# Mutations in a nanobody directed at a conserved Tepidicaulis protein

The target is a conserved protein from Tepidicaulis, or possibly one domain of it. The site consists mainly of its N-terminal loop, the helical surfaces that follow, and a loop near the C terminus.

Target sequence: MPSPIPVMAARWKEAWESLDPDRIADLYAPDAKHKSSVVARLAPEAKDNTLNGREEIRAYAKKVAGNISSFRADIIGVVTEGNKAAVEYWRVRNGEKAQRARVLELIEWEGEYLTDVRVYHE

Starting nanobody (VHH) sequence: QVKLEESGGGLVQAGGSLRLSCAASGSTSSIYVMGWFRQAPGKEREFVADISSFNGYTYYADSVKGRFTIYRDNYKNTVYLQMNSLKPEDTAVYYCNAKDYLYLKKYWGQGTQVTVSS

All structures and effects on binding described here are computed, and none has been tested experimentally. Numbering runs sequentially along each chain and follows no antibody scheme. All mutations are in the binder.

Initially, the binder's CDR3 lies along target residues Pro4 to Glu14, and CDR1 rests on target Val7, Ala10 and Arg11. CDR2 reaches from that helix to target Arg23, Asp26, Glu112 and Tyr113.

## 1. Positions 54 and 101

Mutating phenylalanine 54 to tryptophan and tyrosine 101 to phenylalanine is predicted to weaken binding greatly. Both original rings touch target Val7, and binder Phe54 also meets target Met8, Arg11 and Glu112. The variant cannot be placed reliably, and the effects of the larger ring and missing hydroxyl cannot be separated.

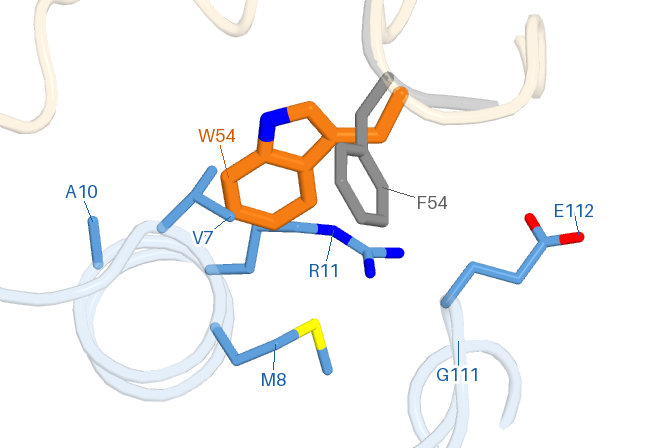
Phenylalanine 54 to tryptophan, overlaid on the earlier pose, with the old side chain gray, the new one orange, and target residues including Val7, Met8, Arg11 and Glu112 blue. Here and below, any dashes link polar atoms that lie close in one sampled model; the text counts only contacts that most of the models share.

## 2. Position 50

Computed binding falls sharply on changing aspartate 50 to tyrosine. The aspartate forms a salt bridge with target Arg23, despite lying near the like-charged target Glu14. No dependable pose emerges with tyrosine, perhaps because of the lost charge or added bulk.

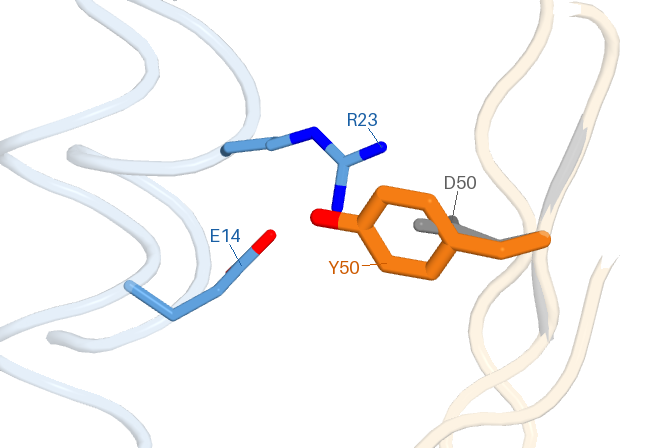
Aspartate 50 to tyrosine, overlaid on the earlier pose beside target Glu14 and Arg23.

## 3. Positions 57 and 102

Together, tyrosine 57 to arginine and leucine 102 to alanine are predicted to strengthen binding. Binder Arg57 preserves the packing against target Asp26 and the hydrogen bond to target Tyr113. It adds a salt bridge to Asp26, although it also approaches the target's positive Arg54. Binder Ala102 retains the backbone hydrogen bond to target Ile5. The new charge pair is a plausible cause, but neither mutation is tested alone. Both are carried forward.

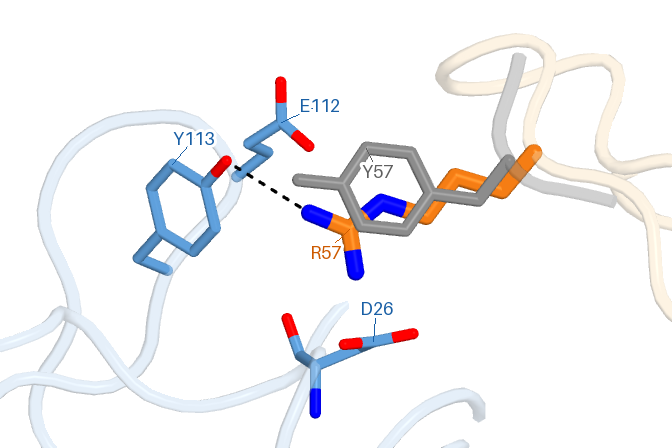
Tyrosine 57 to arginine, with target Asp26, Glu112 and Tyr113.

## 4. Positions 29 and 33

With serine 29 to phenylalanine and valine 33 to arginine, computed binding drops far below that of the best design so far. The serine has no stable target contact, and the valine only grazes target Glu14. Arginine could in principle pair with that glutamate, but the modelled complex is too uncertain to interpret.

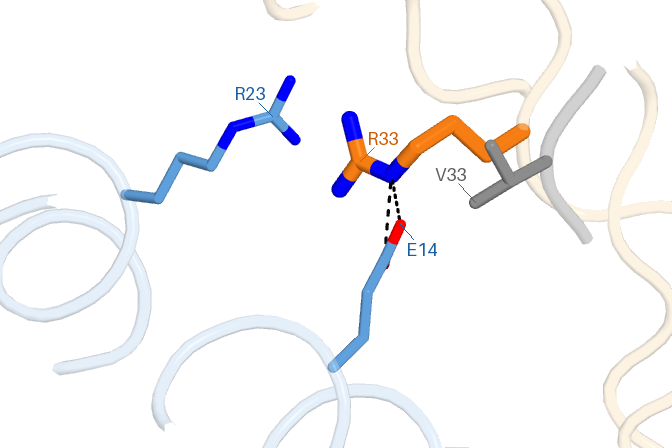
Valine 33 to arginine, with target Glu14 and Arg23.

## 5. Position 59

Changing tyrosine 59 to asparagine is predicted to weaken binding. The tyrosine lies against target Arg23 and hydrogen-bonds to target Asp26, whereas the shorter asparagine holds neither. The nanobody shifts, drawing its Tyr32 off target Val7, Ala10 and Arg11, while its Phe54 picks up target Ala10 and Glu14.

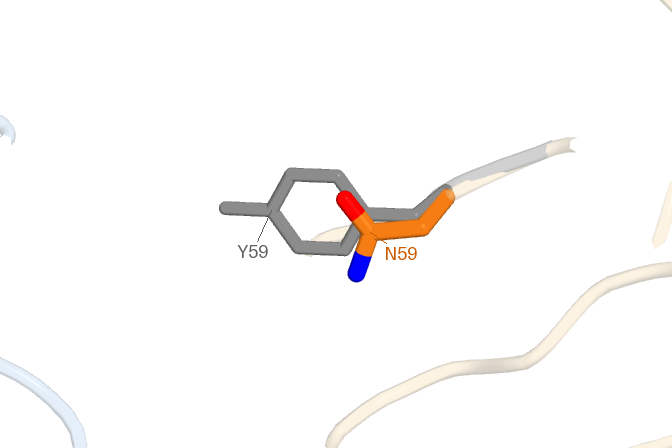
Tyrosine 59 to asparagine, with the old binder overlaid on the new pose.

## 6. Position 33

Mutating valine 33 to leucine raises computed binding. Leucine packs against target Glu14, which valine scarcely reaches, and binder Tyr103 gains a contact with target Met1. The extra carbon probably fills a small gap. This becomes the best design so far.

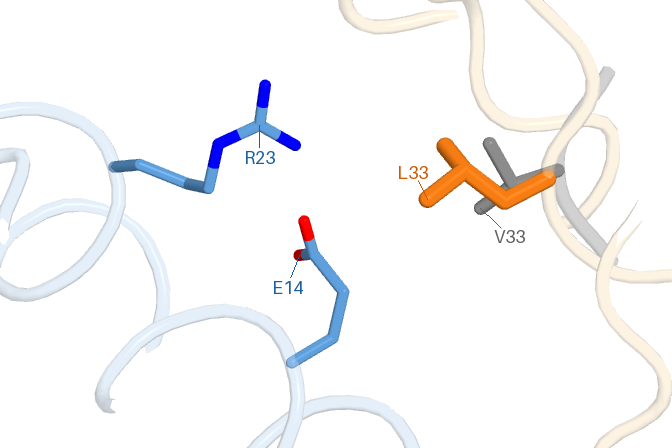
Valine 33 to leucine, with target Glu14 and Arg23.

## 7. Positions 32 and 55

Tyrosine 32 to leucine, paired with asparagine 55 to aspartate, lowers computed binding. The leucine keeps target Ala10 and Arg11 but loses Val7. The aspartate gains a salt bridge to target Arg11, yet replaces a hydrogen bond to target Glu112 with a close approach of negative charges. Either lost packing or repulsion could be responsible.

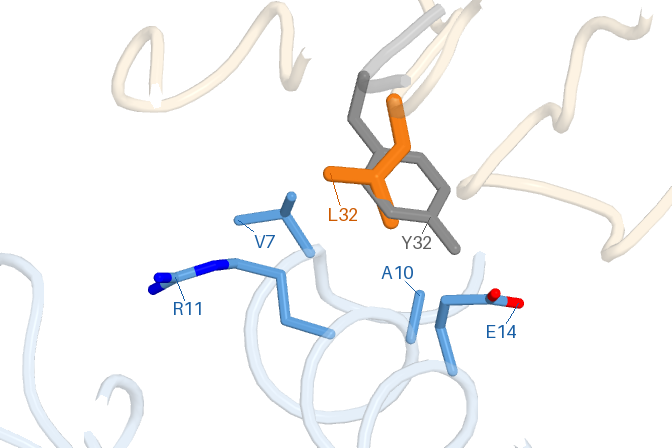
Tyrosine 32 to leucine, with target Val7, Ala10, Arg11 and Glu14.

## 8. Positions 33 and 50

Combining leucine 33 to phenylalanine with aspartate 50 to serine is predicted to weaken binding severely. The mutations replace the side chains that rest on target Glu14 and pair with target Arg23, respectively. Without a trustworthy pose, the new contacts are unknown.

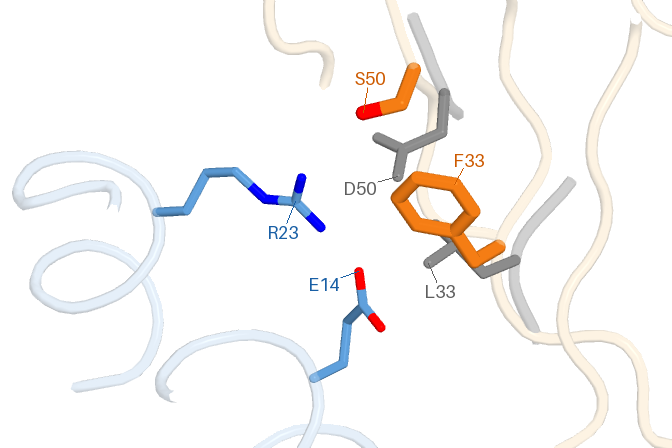
Leucine 33 to phenylalanine and aspartate 50 to serine, with target Glu14 and Arg23.

## 9. Position 33

On its own, leucine 33 to phenylalanine sends computed binding down steeply. The ring contacts target Arg23 instead of Glu14, and binder Lys99 now lies against Glu14 and near the like-charged Arg23. An aromatic ring may be too bulky for this cluster of charges.

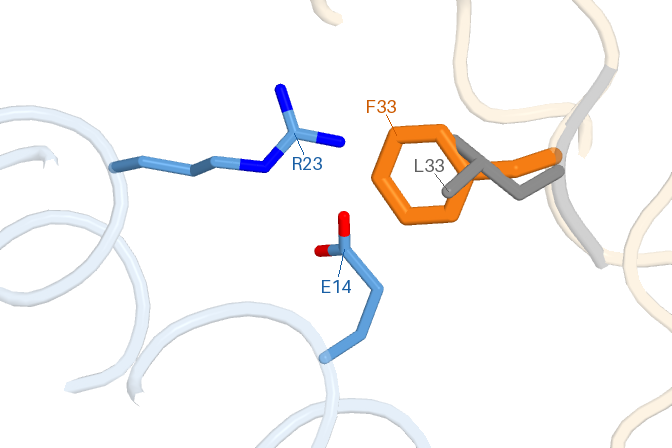
Leucine 33 to phenylalanine, with target Glu14 and Arg23.

## 10. Positions 54 and 102

Phenylalanine 54 to leucine with alanine 102 to leucine leaves computed binding about the same. Binder Leu54 keeps target Val7 but gives up Met8, Arg11 and Glu112. Binder Leu102 touches target Pro4, as the alanine does, but lacks the backbone hydrogen bond to target Ile5. These losses carry no evident cost, and design 6 remains the best so far.

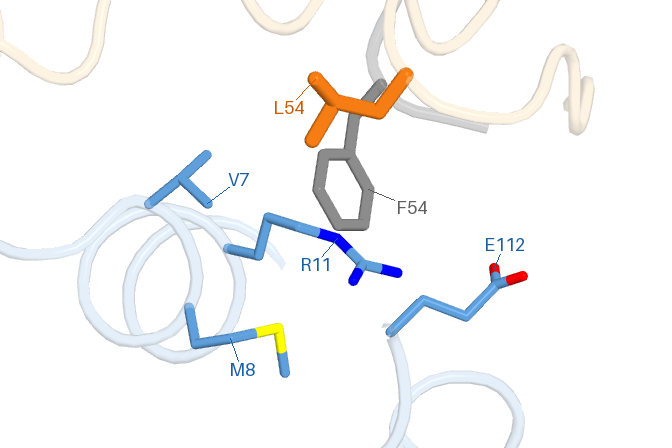
Phenylalanine 54 to leucine, with target Val7, Met8, Arg11 and Glu112.

## 11. Positions 54 and 102

When phenylalanine 54 to leucine accompanies alanine 102 to tyrosine, predicted binding is essentially unchanged. The leucine again packs only against target Val7, while the tyrosine preserves both the contact with target Pro4 and the bond to target Ile5. A main-chain interaction may explain why such different side chains fit at binder position 102. Neither mutation is kept.

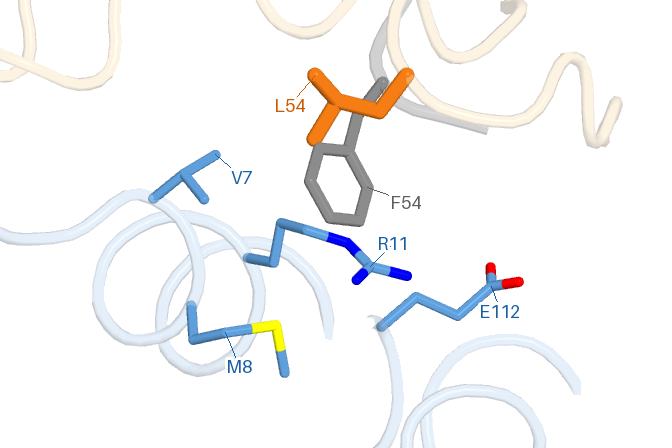
Phenylalanine 54 to leucine, beside target Val7, Met8, Arg11 and Glu112.

## 12. Position 54

Phenylalanine 54 to leucine alone makes little difference to computed binding and is not adopted. The leucine merely brushes target Val7 and Arg11, so the ring's broader packing appears dispensable. Comparison with designs 10 and 11 also suggests that alanine, leucine and tyrosine are roughly equivalent at binder position 102.

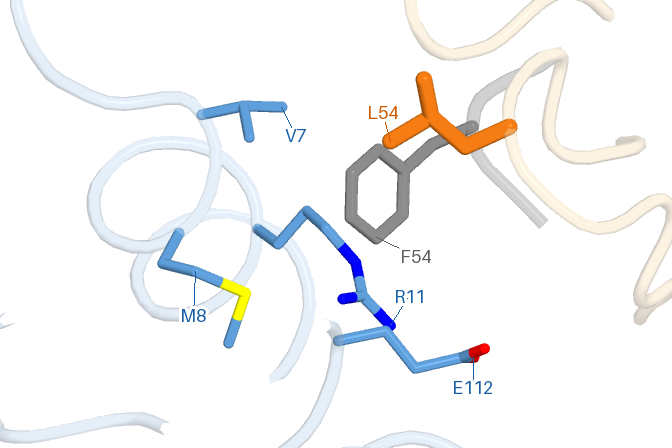
Phenylalanine 54 to leucine, shown with target Val7, Met8, Arg11 and Glu112.

## 13. Position 101

The mutation of tyrosine 101 to isoleucine is predicted to weaken binding. Isoleucine keeps target Val7 and adds Ile5, and binder Arg57 gains a salt bridge to target Glu112. However, binder Tyr32, Phe54 and Ala102 lose their contacts with target Arg11, Met8 and Ile5, respectively. The β-branched side chain may unsettle its neighbours, though no single loss clearly explains the result.

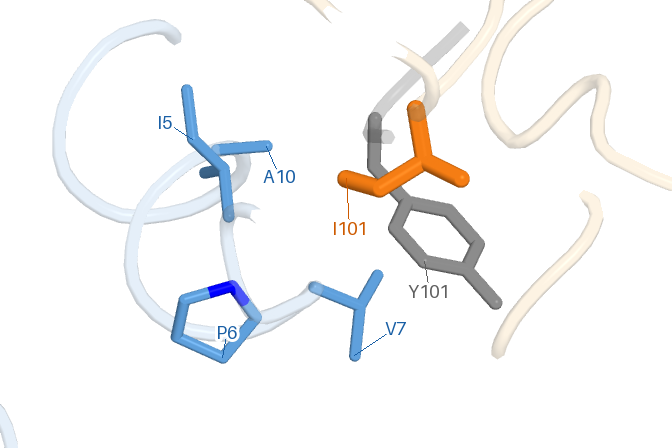
Tyrosine 101 to isoleucine, with target Ile5, Pro6, Val7 and Ala10.

## 14. Position 100

With aspartate 100 changed to glutamate, computed binding goes up. Neither residue makes a lasting contact with the target, so the contacts do not explain the gain. The glutamate is carried forward in the best design so far.

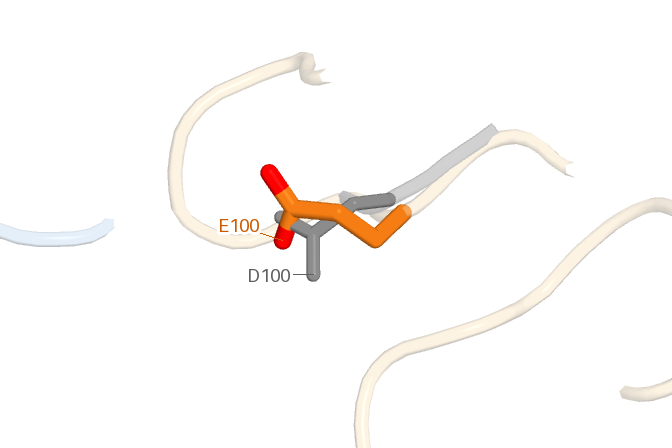
Aspartate 100 to glutamate, with no target residue near enough to draw.

## 15. Positions 57 and 59

Mutating arginine 57 to proline and tyrosine 59 to glycine is predicted to weaken binding greatly. Neither replacement engages the target, so the salt bridge and hydrogen bond to target Asp26 disappear, along with packing against it and target Arg23. Proline and glycine may also alter the local backbone.

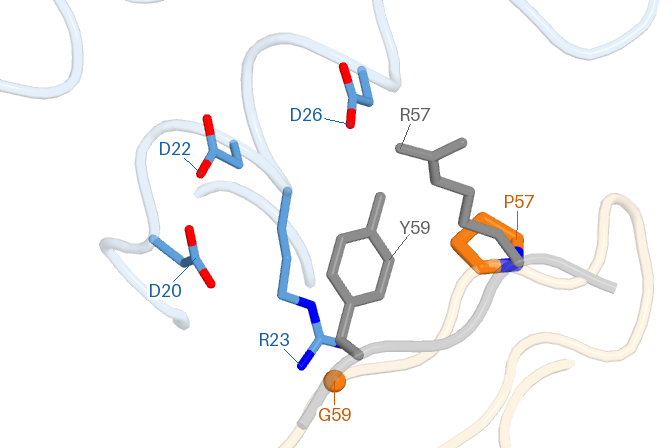
Arginine 57 to proline and tyrosine 59 to glycine, with target Asp20, Asp22, Arg23 and Asp26.

## 16. Position 59

Tyrosine 59 to arginine produces a large fall in computed binding. The arginine fails to keep the tyrosine's contacts with target Arg23 and Asp26. As in design 5, the nanobody shifts and its Tyr32 leaves the target helix. The repeated pattern suggests that binder Tyr59 helps set the overall orientation.

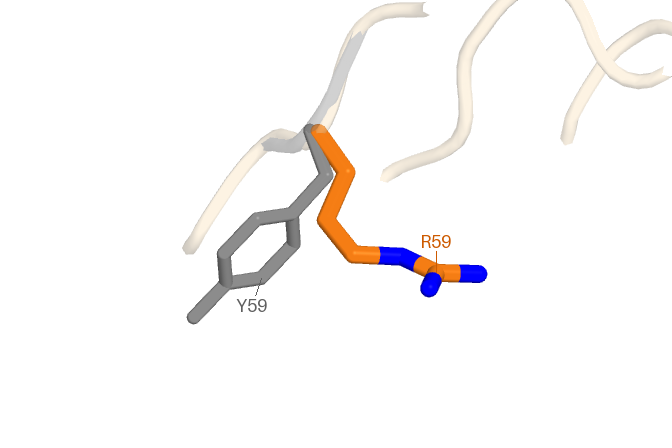
Tyrosine 59 to arginine, with the old binder overlaid on the new pose.

## 17. Position 57

By itself, arginine 57 to proline is predicted to weaken binding. The packing and salt bridge with target Asp26 vanish, and binder Phe54 loses target Met8. The decline is smaller than in design 15, implying that the glycine there adds its own penalty.

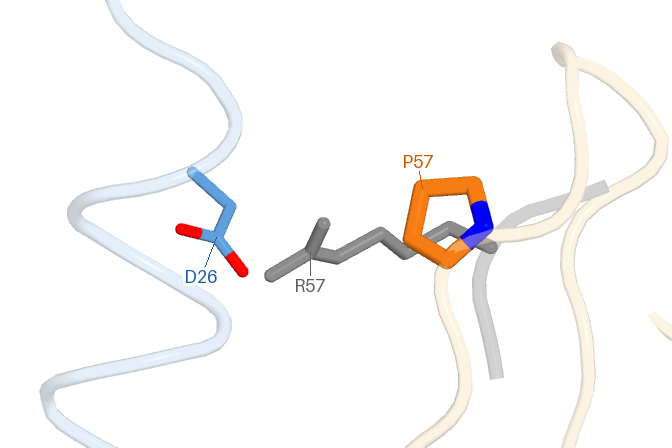
Arginine 57 to proline, with target Asp26.

## 18. Positions 101 and 103

After mutation of tyrosine 101 to valine and tyrosine 103 to lysine, computed binding is much lower. The valine resembles isoleucine in design 13: it touches target Ile5 and Val7, while binder Tyr32 loses target Arg11 and binder Ala102 loses its backbone bond. The lysine gives up packing against target Pro4. Aromatic rings often stack well on proline, so this may add to the cost, but neither mutation is isolated.

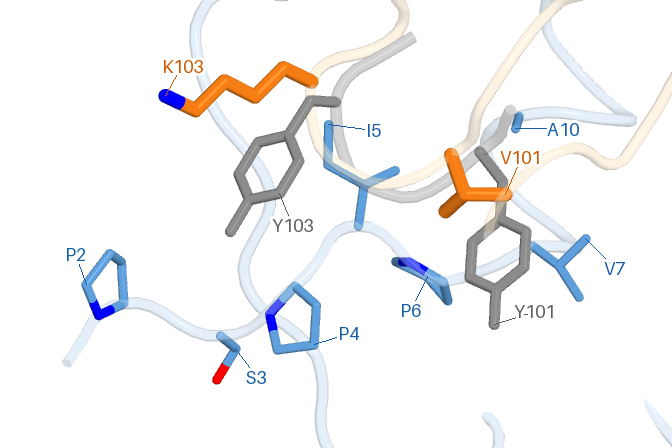
Tyrosine 101 to valine and tyrosine 103 to lysine, with target Pro2 through Val7 and Ala10.

## 19. Positions 59 and 103

Tyrosine 59 to glutamate together with tyrosine 103 to valine is predicted to weaken binding sharply. The rings that meet target Arg23, Asp26 and Pro4 are removed, and no reliable pose results. Repulsion between the glutamate and target Asp26 is one possible contributor.

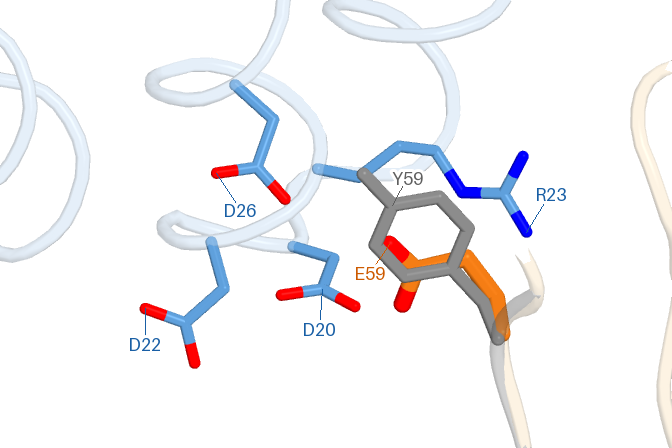
Tyrosine 59 to glutamate, overlaid on the earlier pose beside target Asp20, Asp22, Arg23 and Asp26.

## The resulting design and the target's preferences

Design 14 is the best overall. It carries valine 33 to leucine, tyrosine 57 to arginine, aspartate 100 to glutamate and leucine 102 to alanine. Its predicted binding is far stronger than that of the starting nanobody, and its interface is modelled with confidence.

Final sequence: QVKLEESGGGLVQAGGSLRLSCAASGSTSSIYLMGWFRQAPGKEREFVADISSFNGRTYYADSVKGRFTIYRDNYKNTVYLQMNSLKPEDTAVYYCNAKEYAYLKKYWGQGTQVTVSS

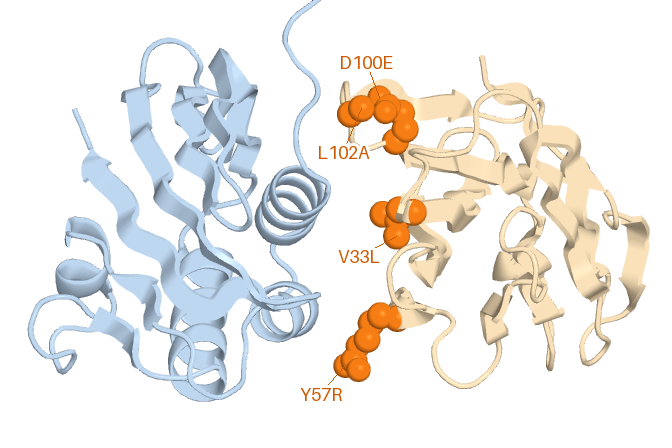
The whole final complex, with the target pale blue, the binder pale orange, and side chains that differ from the start as orange spheres.

Around target Arg23 and Asp26, the predictions favor complementary charges beside an aromatic hydrogen-bond donor, supplied by binder Asp50, Arg57 and Tyr59. Against target Glu14, they favor a medium aliphatic side chain, leucine, at binder position 33, while binder Lys99 provides a salt bridge.

Along the target's N-terminal loop and first helix, the preferred binder keeps tyrosines at 32, 101 and 103, with further packing from its Leu104. Its neutral Asn55 hydrogen-bonds to target Glu112. Evidence for binder positions 32, 55 and 103 comes only from paired mutations, and 99 and 104 are untested. Binder position 54 accepts phenylalanine or leucine, 102 tolerates several sizes, and glutamate is favored at 100 for no visible reason.

The predictions argue against aromatic bulk at binder positions 33 and 50, proline at 57, β-branched residues at 101, and every tested replacement of the tyrosine at 59.